The target is a redoxin domain protein from Bacteroidales: MANLRGKYVLLDFWGSWCGPCRASHPHLKALQAHYGPQGLEVINIAQENGADARKIWLKAVEEDQMTWTQILNNEDREVCDVVKLYGITAFPTKVLIDPEGKIIVKTVGESAPIDEKLKEVFGN

The starting binder is a nanobody: QVQLQESGGGLVQAGGSLRLSCAAAGRTSSIFFMGWFRQAPGKEREFVGTMIWIGDLTYYADSVKGRFIISRDNAKNTVYLQMNSLKPEDTAVYYCAAGVIRELGRYLRRYWGQGTQVTVSS

The predicted pose of the binder on its target:
Amino acid sequence: MANLRGKYVLLDFWGSWCGPCRASHPHLKALQAHYGPQGLEVINIAQENGADARKIWLKAVEEDQMTWTQILNNEDREVCDVVKLYGITAFPTKVLIDPEGKIIVKTVGESAPIDEKLKEVFGN
Amino acid sequence: QVQLQESGGGLVQAGGSLRLSCAAAGRTSSIFFMGWFRQAPGKEREFVGTMIWIGDLTYYADSVKGRFIISRDNAKNTVYLQMNSLKPEDTAVYYCAAGVIRELGRYLRRYWGQGTQVTVSS
């Protein structure tokens, strides 16, 4: 269950068409398993292309075995365009947010800065 | 399920200010964003602004930028819309909206308040 208050939040911006994004998903699963009990919430935010966005998205989520919070940006743009609001212009992009709601890491293309920060804040 | 209750609407002179509140109750820990829409008589509902709950990020329609400010009180699960330099064109019913992550965690469900009337006289 997503409970965002008082947690570190890792946003993963991806799309089914993005090979490097999907290649990083087993690592995200490992991060969720390791840090989730310590107060990390992982949220994937997908941007899909084309008319069948929801169908393509759900298939990719299943294929990548992602059982944590998944959001399809395509369906809520008129109310909340998360990709635009976080200034995401390239994929993959990961954003780490602290319990006070401050962005403390934003990285394009690689997860190492995320891994290093998580180890620092959780001590393992 | 989330229930939203707006308040603070009323009659105000052009150039004046008004603050709207939207209090959320229920399963509020799953709220991802809260925002404001408005609907003037004979017009379609239009976006005013939104706040993403995590990251404290706000976004505004061009027509209200610089005049309207969204803020929140986390302890009260409340979002505010401070409306300054009001114009007759701002006259509308203002609706609060919240996007909530579903229990399965796969997408947002949207909830709407009942609306509060704002009337700006010239």
């Amino acid at each position: 269950m997503a409970n965002l208050r008082g947690k570190y939040v890792l946003l993963d911006f991806w799309g089914s068409w993005c090979g490097p994004c999907r290649a990083s998903h087993p690592h995200l699963k490992a991060l969720q398993a390791h840090y989730g009990p310590q107060g990390l919430e992982v949220i994937n935010i997908a941007q899909e292309n084309g008319a069948d966005a929801r169908k393509i998205w759900l298939k990719a989520v299943e294929e990548d075995q992602m059982t944590w919070t998944q959001i399809l940006n395509n369906e809520d743009r008129e109310v909340c365009d998360v990709v635009k609001l976080y200034g995401i212009t390239a994929f993959p992009t990961k954003v780490l947010i602290d319990p006070e709601g401050k962005i403390i890491v934003k990285t394009v293309g690689e997860s190492a800065p995320i891994d290093e920060k998580l180890k620092e804040v959780f001590g393992n | 399920q989330v229930q939203l209750q707006e308040s603070g609407g009323g009659l105000v002179q052009a150039g004046g200010s008004l603050r709207l509140s939207c209090a959320a109750a229920g399963r509020t820990s799953s709220i991802f964003f809260m925002g404001w829409f408005r609907q003037a008589p004979g017009k379609e509902r239009e976006f005013v602004g939104t706040m993403i709950w995590i990251g404290d990020l706000t976004y505004y329609a061009d027509s209200v930028k610089g005049r309207f400010i969204i803020s929140r009180d986390n302890a009260k699960n409340t979002v505010y819309l401070q409306m300054n330099s009001l114009k007759p064109e701002d006259t509308a019913v203002y609706y609060c909206a919240a996007g909530v992550i579903r229990e399965l965690g796969r997408y947002l469900r949207r909830y709407w308040g009942q609306g509060t009337q704002v009337t700006v006289s010239s």

The site mixes hydrophobic target residues, including L4, I71, V79, C80 and Y86, with exposed backbone and the acidic D76 and E78. All three of the binder's CDR loops reach it, as does some framework. Edited positions always belong to the binder, and numbering runs sequentially along each chain, without an antibody scheme. Every structure and outcome here is a computed prediction, with no experiment behind it. Each mutant is compared with the parent, the best design so far.

Q: How do L to I at position 57 and R to Y at position 110 affect the thermodynamic favourability of binding? L57 in CDR2 touches target Y86; R110 in CDR3 touches target V79 and forms salt bridges with D76 and E78.

A: Predicted favourability drops sharply, and the parent stays. No reliable bound arrangement emerges. Losing the salt bridges is a plausible cause, though isoleucine's different branching could also matter.

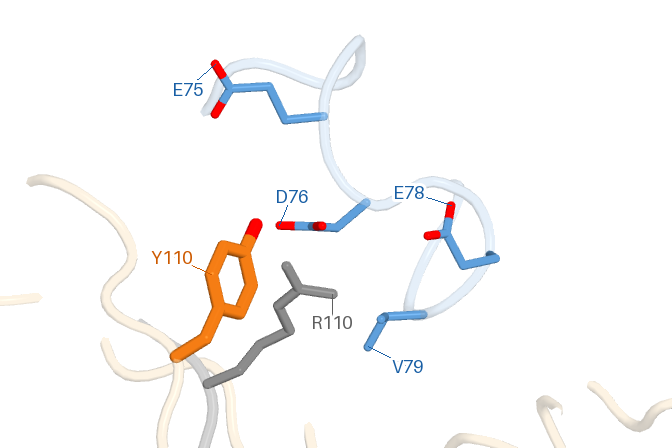
R to Y at position 110, with the old side chain gray, the new one orange, and target E75, D76, E78 and V79 blue. In every panel, a dashed line is a polar contact in that particular model; the text counts only contacts that most of the models share.

Q: What do G to A at position 105 and Y to L at position 107 do to affinity? Both CDR3 residues make backbone hydrogen bonds with target Q70.

A: No discernible effect is predicted, so neither is kept. Both bonds disappear, but L107 meets target W57, and that hydrophobic contact may compensate.

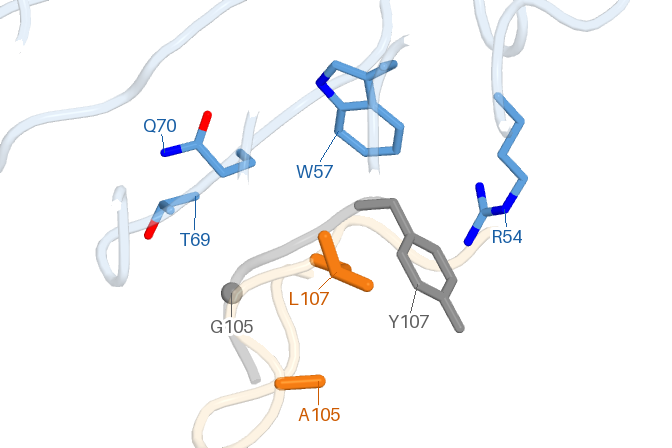
Y to L at position 107 and G to A at position 105, with target R54, W57, T69 and Q70.

Q: If the binder carried only Y to F at position 107, whose backbone bonds to target Q70, would binding get stronger?

A: No, modelled binding stays about the same, and the parent stands. F107 lies against target W57 and L58, while the Q70 bond and binder L108's contact with target I71 go. The tyrosine hydroxyl appears dispensable.

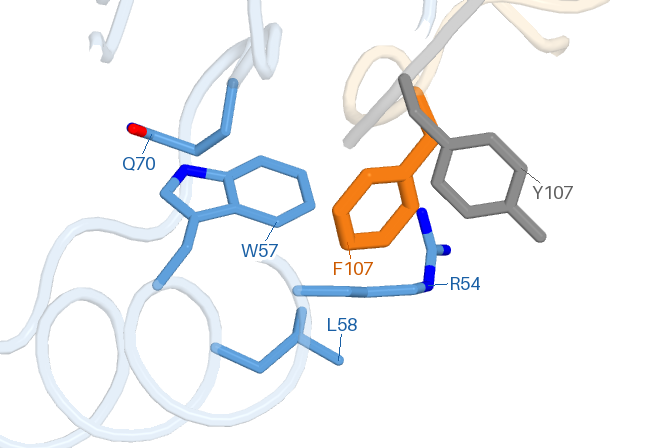
Y to F at position 107, with target R54, W57, L58 and Q70.

Q: Could you say whether S to V at position 30 and I to D at position 101 favour binding? S30 in CDR1 hydrogen-bonds to the backbone of target A2; I101 in CDR3 rests on target A2, T69 and I71.

A: They are predicted to be very unfavourable and are dropped. The binder cannot be placed with confidence. Burying a charge on a largely nonpolar patch is probably costly, but the valine may share the blame.

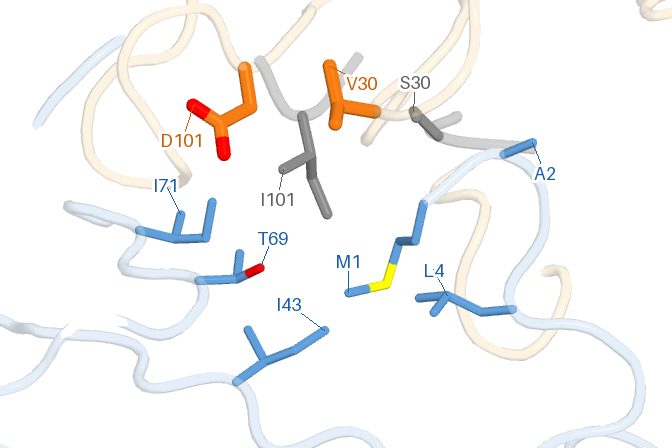
I to D at position 101 and S to V at position 30, near target A2, L4, T69 and I71.

Q: Should F to L at position 33 and G to Y at position 105 go into affinity maturation? F33 in CDR1 covers target V79 and C80; G105 bonds to the backbone of target Q70.

A: No; they seem to undermine predicted binding. L33 keeps both contacts, while Y105 makes a backbone hydrogen bond to target R54 instead. Leucine may fill its space less well, or a bulky residue at 105 may distort the loop.

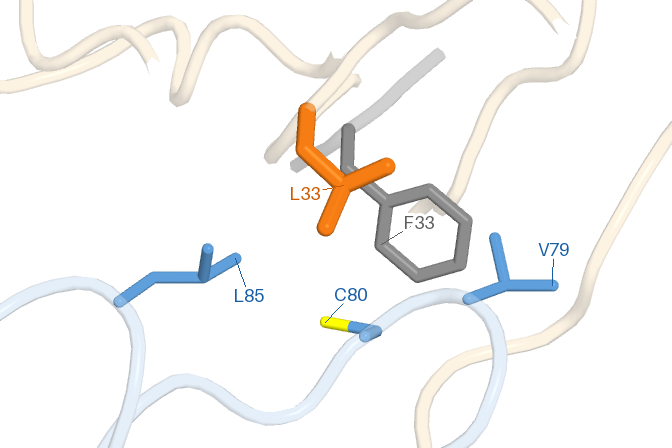
F to L at position 33, with target V79, C80 and L85.

Q: What is the impact on binding strength of I to Y at position 54 and G to A at position 105? I54 in CDR2 touches target L4, V9 and I97 and has a backbone hydrogen bond to Y86; G105 pairs with target Q70.

A: Computed strength is essentially unaffected, and the parent remains. Y54 retains all those partners except L4, while A105 has no stable contact. Position 54 seems to accommodate a ring, and the bond at 105 again looks expendable.

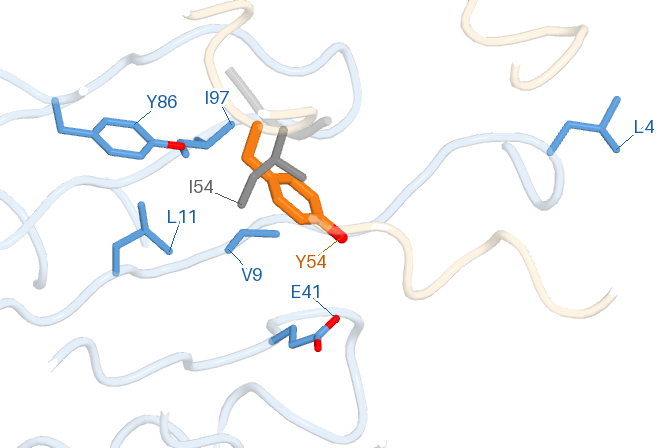
I to Y at position 54, near target L4, V9, Y86 and I97.

Q: How does the favourability of binding respond to I to R at position 101 and R to Y at position 110? I101 sits on target A2, T69 and I71; R110 pairs with target D76 and E78.

A: It is predicted to go down, so both are discarded. R101 gains a salt bridge to target E41 but approaches the positive K7. Y110 only hydrogen-bonds to target D76. Repulsion, reduced hydrophobic packing and the lost bridges could each contribute.

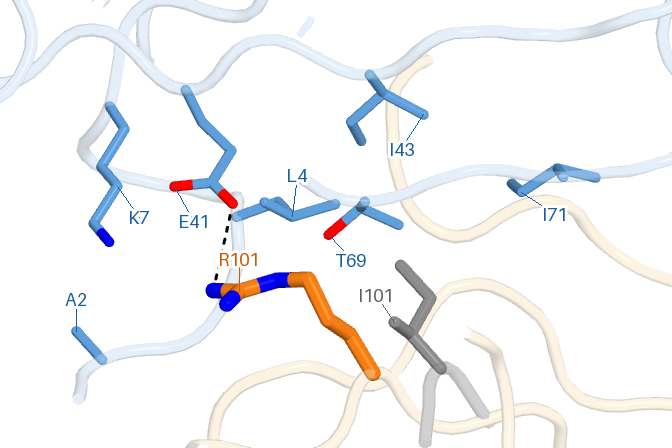
I to R at position 101, near target K7, E41, T69 and I71.

Q: What effect on affinity comes from F to L at position 33 and G to H at position 105? F33 contacts target V79 and C80, and G105 bonds to target Q70.

A: Predicted affinity decreases, and the parent is retained. L33 holds only C80, and H105 just grazes target T67. Since leucine again arrives with a large residue at 105, lost packing cannot be separated from possible loop strain.

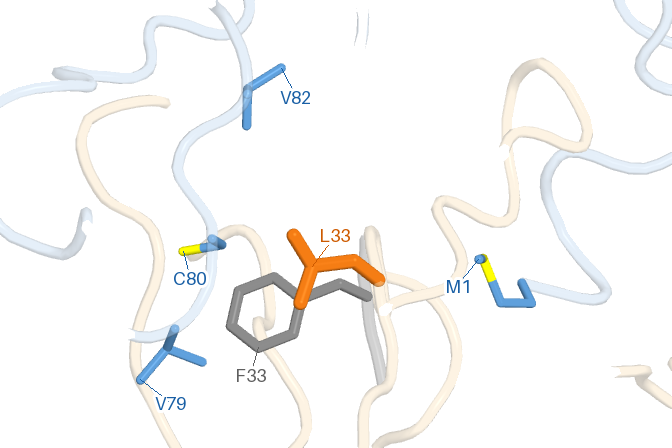
F to L at position 33, with target M1, V79, C80 and V82.

Q: Would binding get stronger with M to V at position 34? This CDR1 residue has no lasting contact with the target.

A: Yes, it is predicted to strengthen, and this mutant becomes the parent. V34 makes no lasting contact either, and binder N77 and R110 lose their contacts with target R5 and V79, respectively. The contacts do not explain the gain; valine may alter how the loop sits.

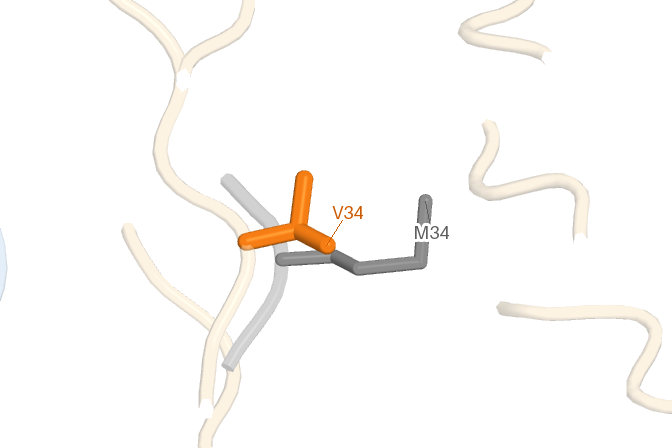
M to V at position 34, with no target residue near enough to draw.

Q: Are S to Y at position 29 and T to S at position 50 favourable changes? S29 in CDR1 now brushes target M1 and A2; T50 in CDR2 touches target C80 and hydrogen-bonds to the backbone of V79.

A: Yes, the prediction is favourable, and both join V34 in the parent. Y29 only skims target A2, and S50 keeps C80 without the hydrogen bond. The benefit may be indirect: binder F32 now reaches target I43 and I45, and binder F33 reaches target V82, extending the hydrophobic packing.

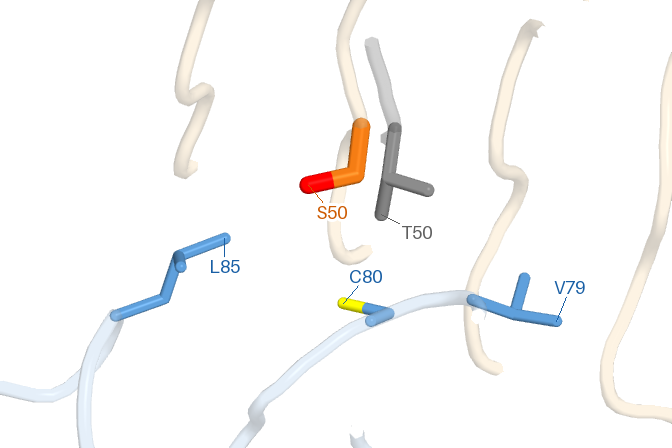
T to S at position 50, with target V79, C80 and L85.

Q: Do S to G at position 30 and F to Y at position 33 belong in affinity maturation? S30 now touches target L4 and bonds to the backbone of N3; F33 lies against target D76, V79, C80 and V82.

A: No; together they are expected to weaken binding. Y33 adds a hydrogen bond to target D76 but leaves V82, G30 hardly reaches target A2, and binder F32 loses target I43 and I45. The new polar bond apparently cannot offset a looser CDR1.

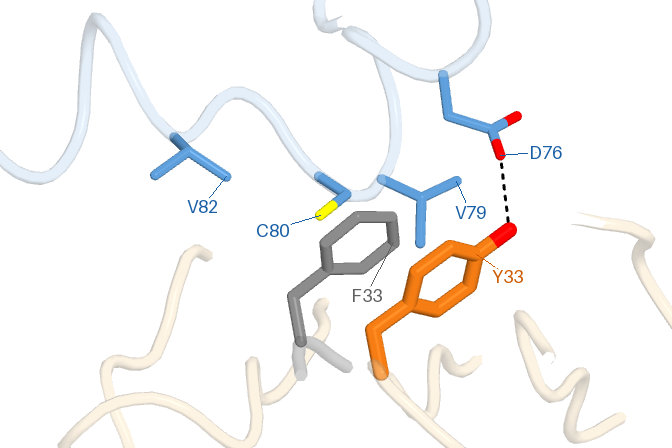
F to Y at position 33, with target D76, V79, C80 and V82.

Q: How does I to V at position 31 change binding strength? I31 in CDR1 has no consistent target partner.

A: Modelled strength decreases, so isoleucine stays. V31 has no consistent partner either. Binder R106 gains target W68, but binder F32 loses target I45, suggesting that isoleucine's extra carbon helps position its neighbour.

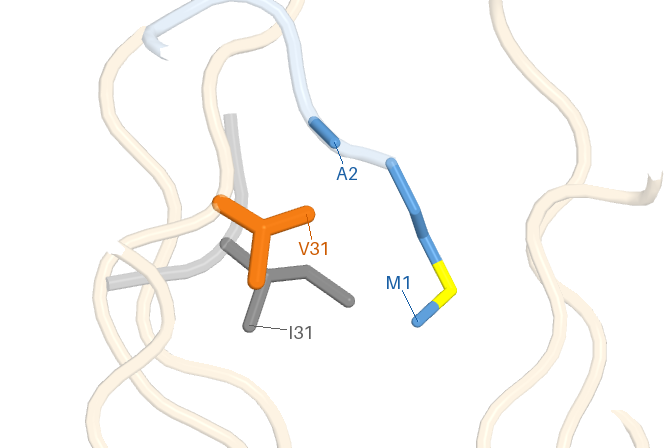
I to V at position 31, with target M1 and A2.

Q: How is the favourability of binding affected by I to F at position 31 and F to L at position 32? I31 lacks a steady contact, while F32 nestles among target L11, I43, I45, I71 and V82.

A: Computed favourability goes down, and neither edit is kept. F31 merely brushes target M1, and L32 retains only target I71. Leucine probably covers this hydrophobic patch less well than a ring, though F31 may also disturb the loop.

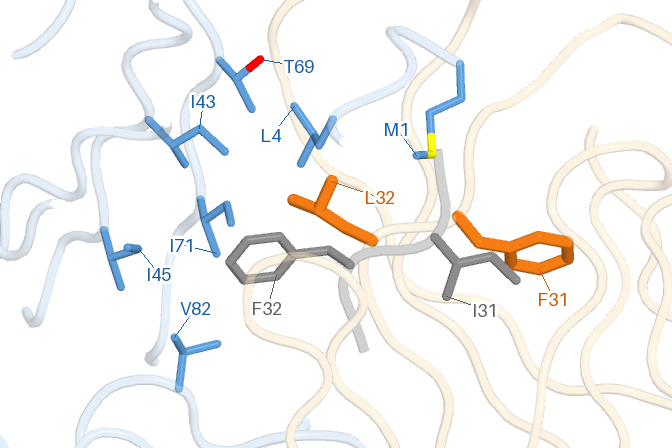
F to L at position 32 and I to F at position 31, near target M1, I43, I45, I71 and V82.

Q: What happens to affinity with S to W at position 30 and F to Y at position 32? S30 contacts target N3 and L4; F32 occupies the target's L11, I43, I45, I71 and V82 patch.

A: Predicted affinity increases, making this mutant the parent. W30 spreads over target A2, N3, L4, I43 and T69, while Y32 settles on target I71 and C80. Binder framework residue F47 also meets target E78 and V79. The broad tryptophan ring may more than replace the packing given up at 32, but neither edit is tested alone.

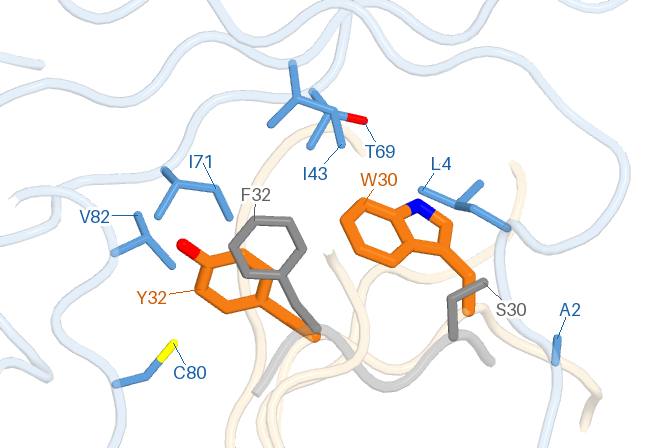
S to W at position 30 and F to Y at position 32, near target A2, L4, I43, T69, I71 and C80.

Q: If the binder carried F to G at position 33 and S to R at position 50, would it bind more strongly? F33 covers target D76, V79 and C80; S50 now touches target V79 and bonds to its backbone.

A: No, binding is predicted to weaken greatly, and both are rejected. There is no dependable bound structure to inspect. Glycine removes the ring entirely, and a long, charged arginine may crowd the surface around target V79.

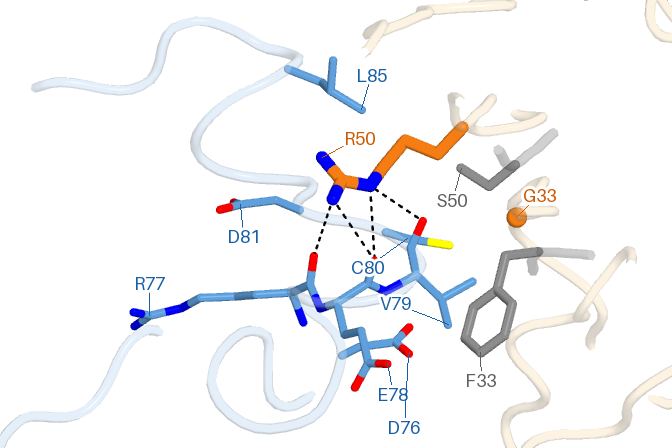
S to R at position 50 and F to G at position 33, near target D76, E78, V79 and C80.

The best design carries Y29, W30, Y32, V34 and S50. Its interface is confidently modelled, and it is predicted to bind far better than the start.

Its sequence is: QVQLQESGGGLVQAGGSLRLSCAAAGRTYWIYFVGWFRQAPGKEREFVGSMIWIGDLTYYADSVKGRFIISRDNAKNTVYLQMNSLKPEDTAVYYCAAGVIRELGRYLRRYWGQGTQVTVSS

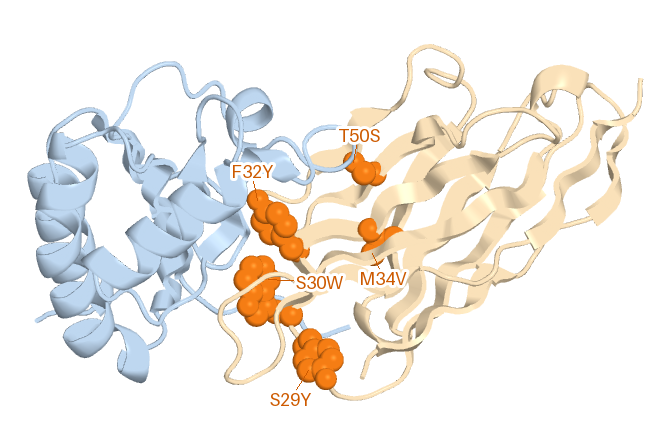
The final complex, with the target pale blue, the binder pale orange and side chains that differ from the start as orange spheres.

The predictions favour a binder whose CDR1 lays aromatic side chains across the target's hydrophobic surface: W30 over target L4 and I43, Y32 over I71 and C80, and F33 over V79 and C80. They also favour I31 and V34, probably for shaping that loop. Elsewhere, the preferred design has a small serine at 50 beside target V79, a nonpolar isoleucine at 101 against target T69, and a positive arginine at 110 facing target E75 and D76.

Tyrosine at binder position 54, alanine at 105, and leucine or phenylalanine at 107 appear tolerated without helping. The predictions argue against trimming position 31 to valine. They also disfavour mutants that put leucine at 32, replace F33, put arginine at 50, charge position 101, add a ring at 105 or swap R110 for tyrosine, although each of these warnings rests on paired edits.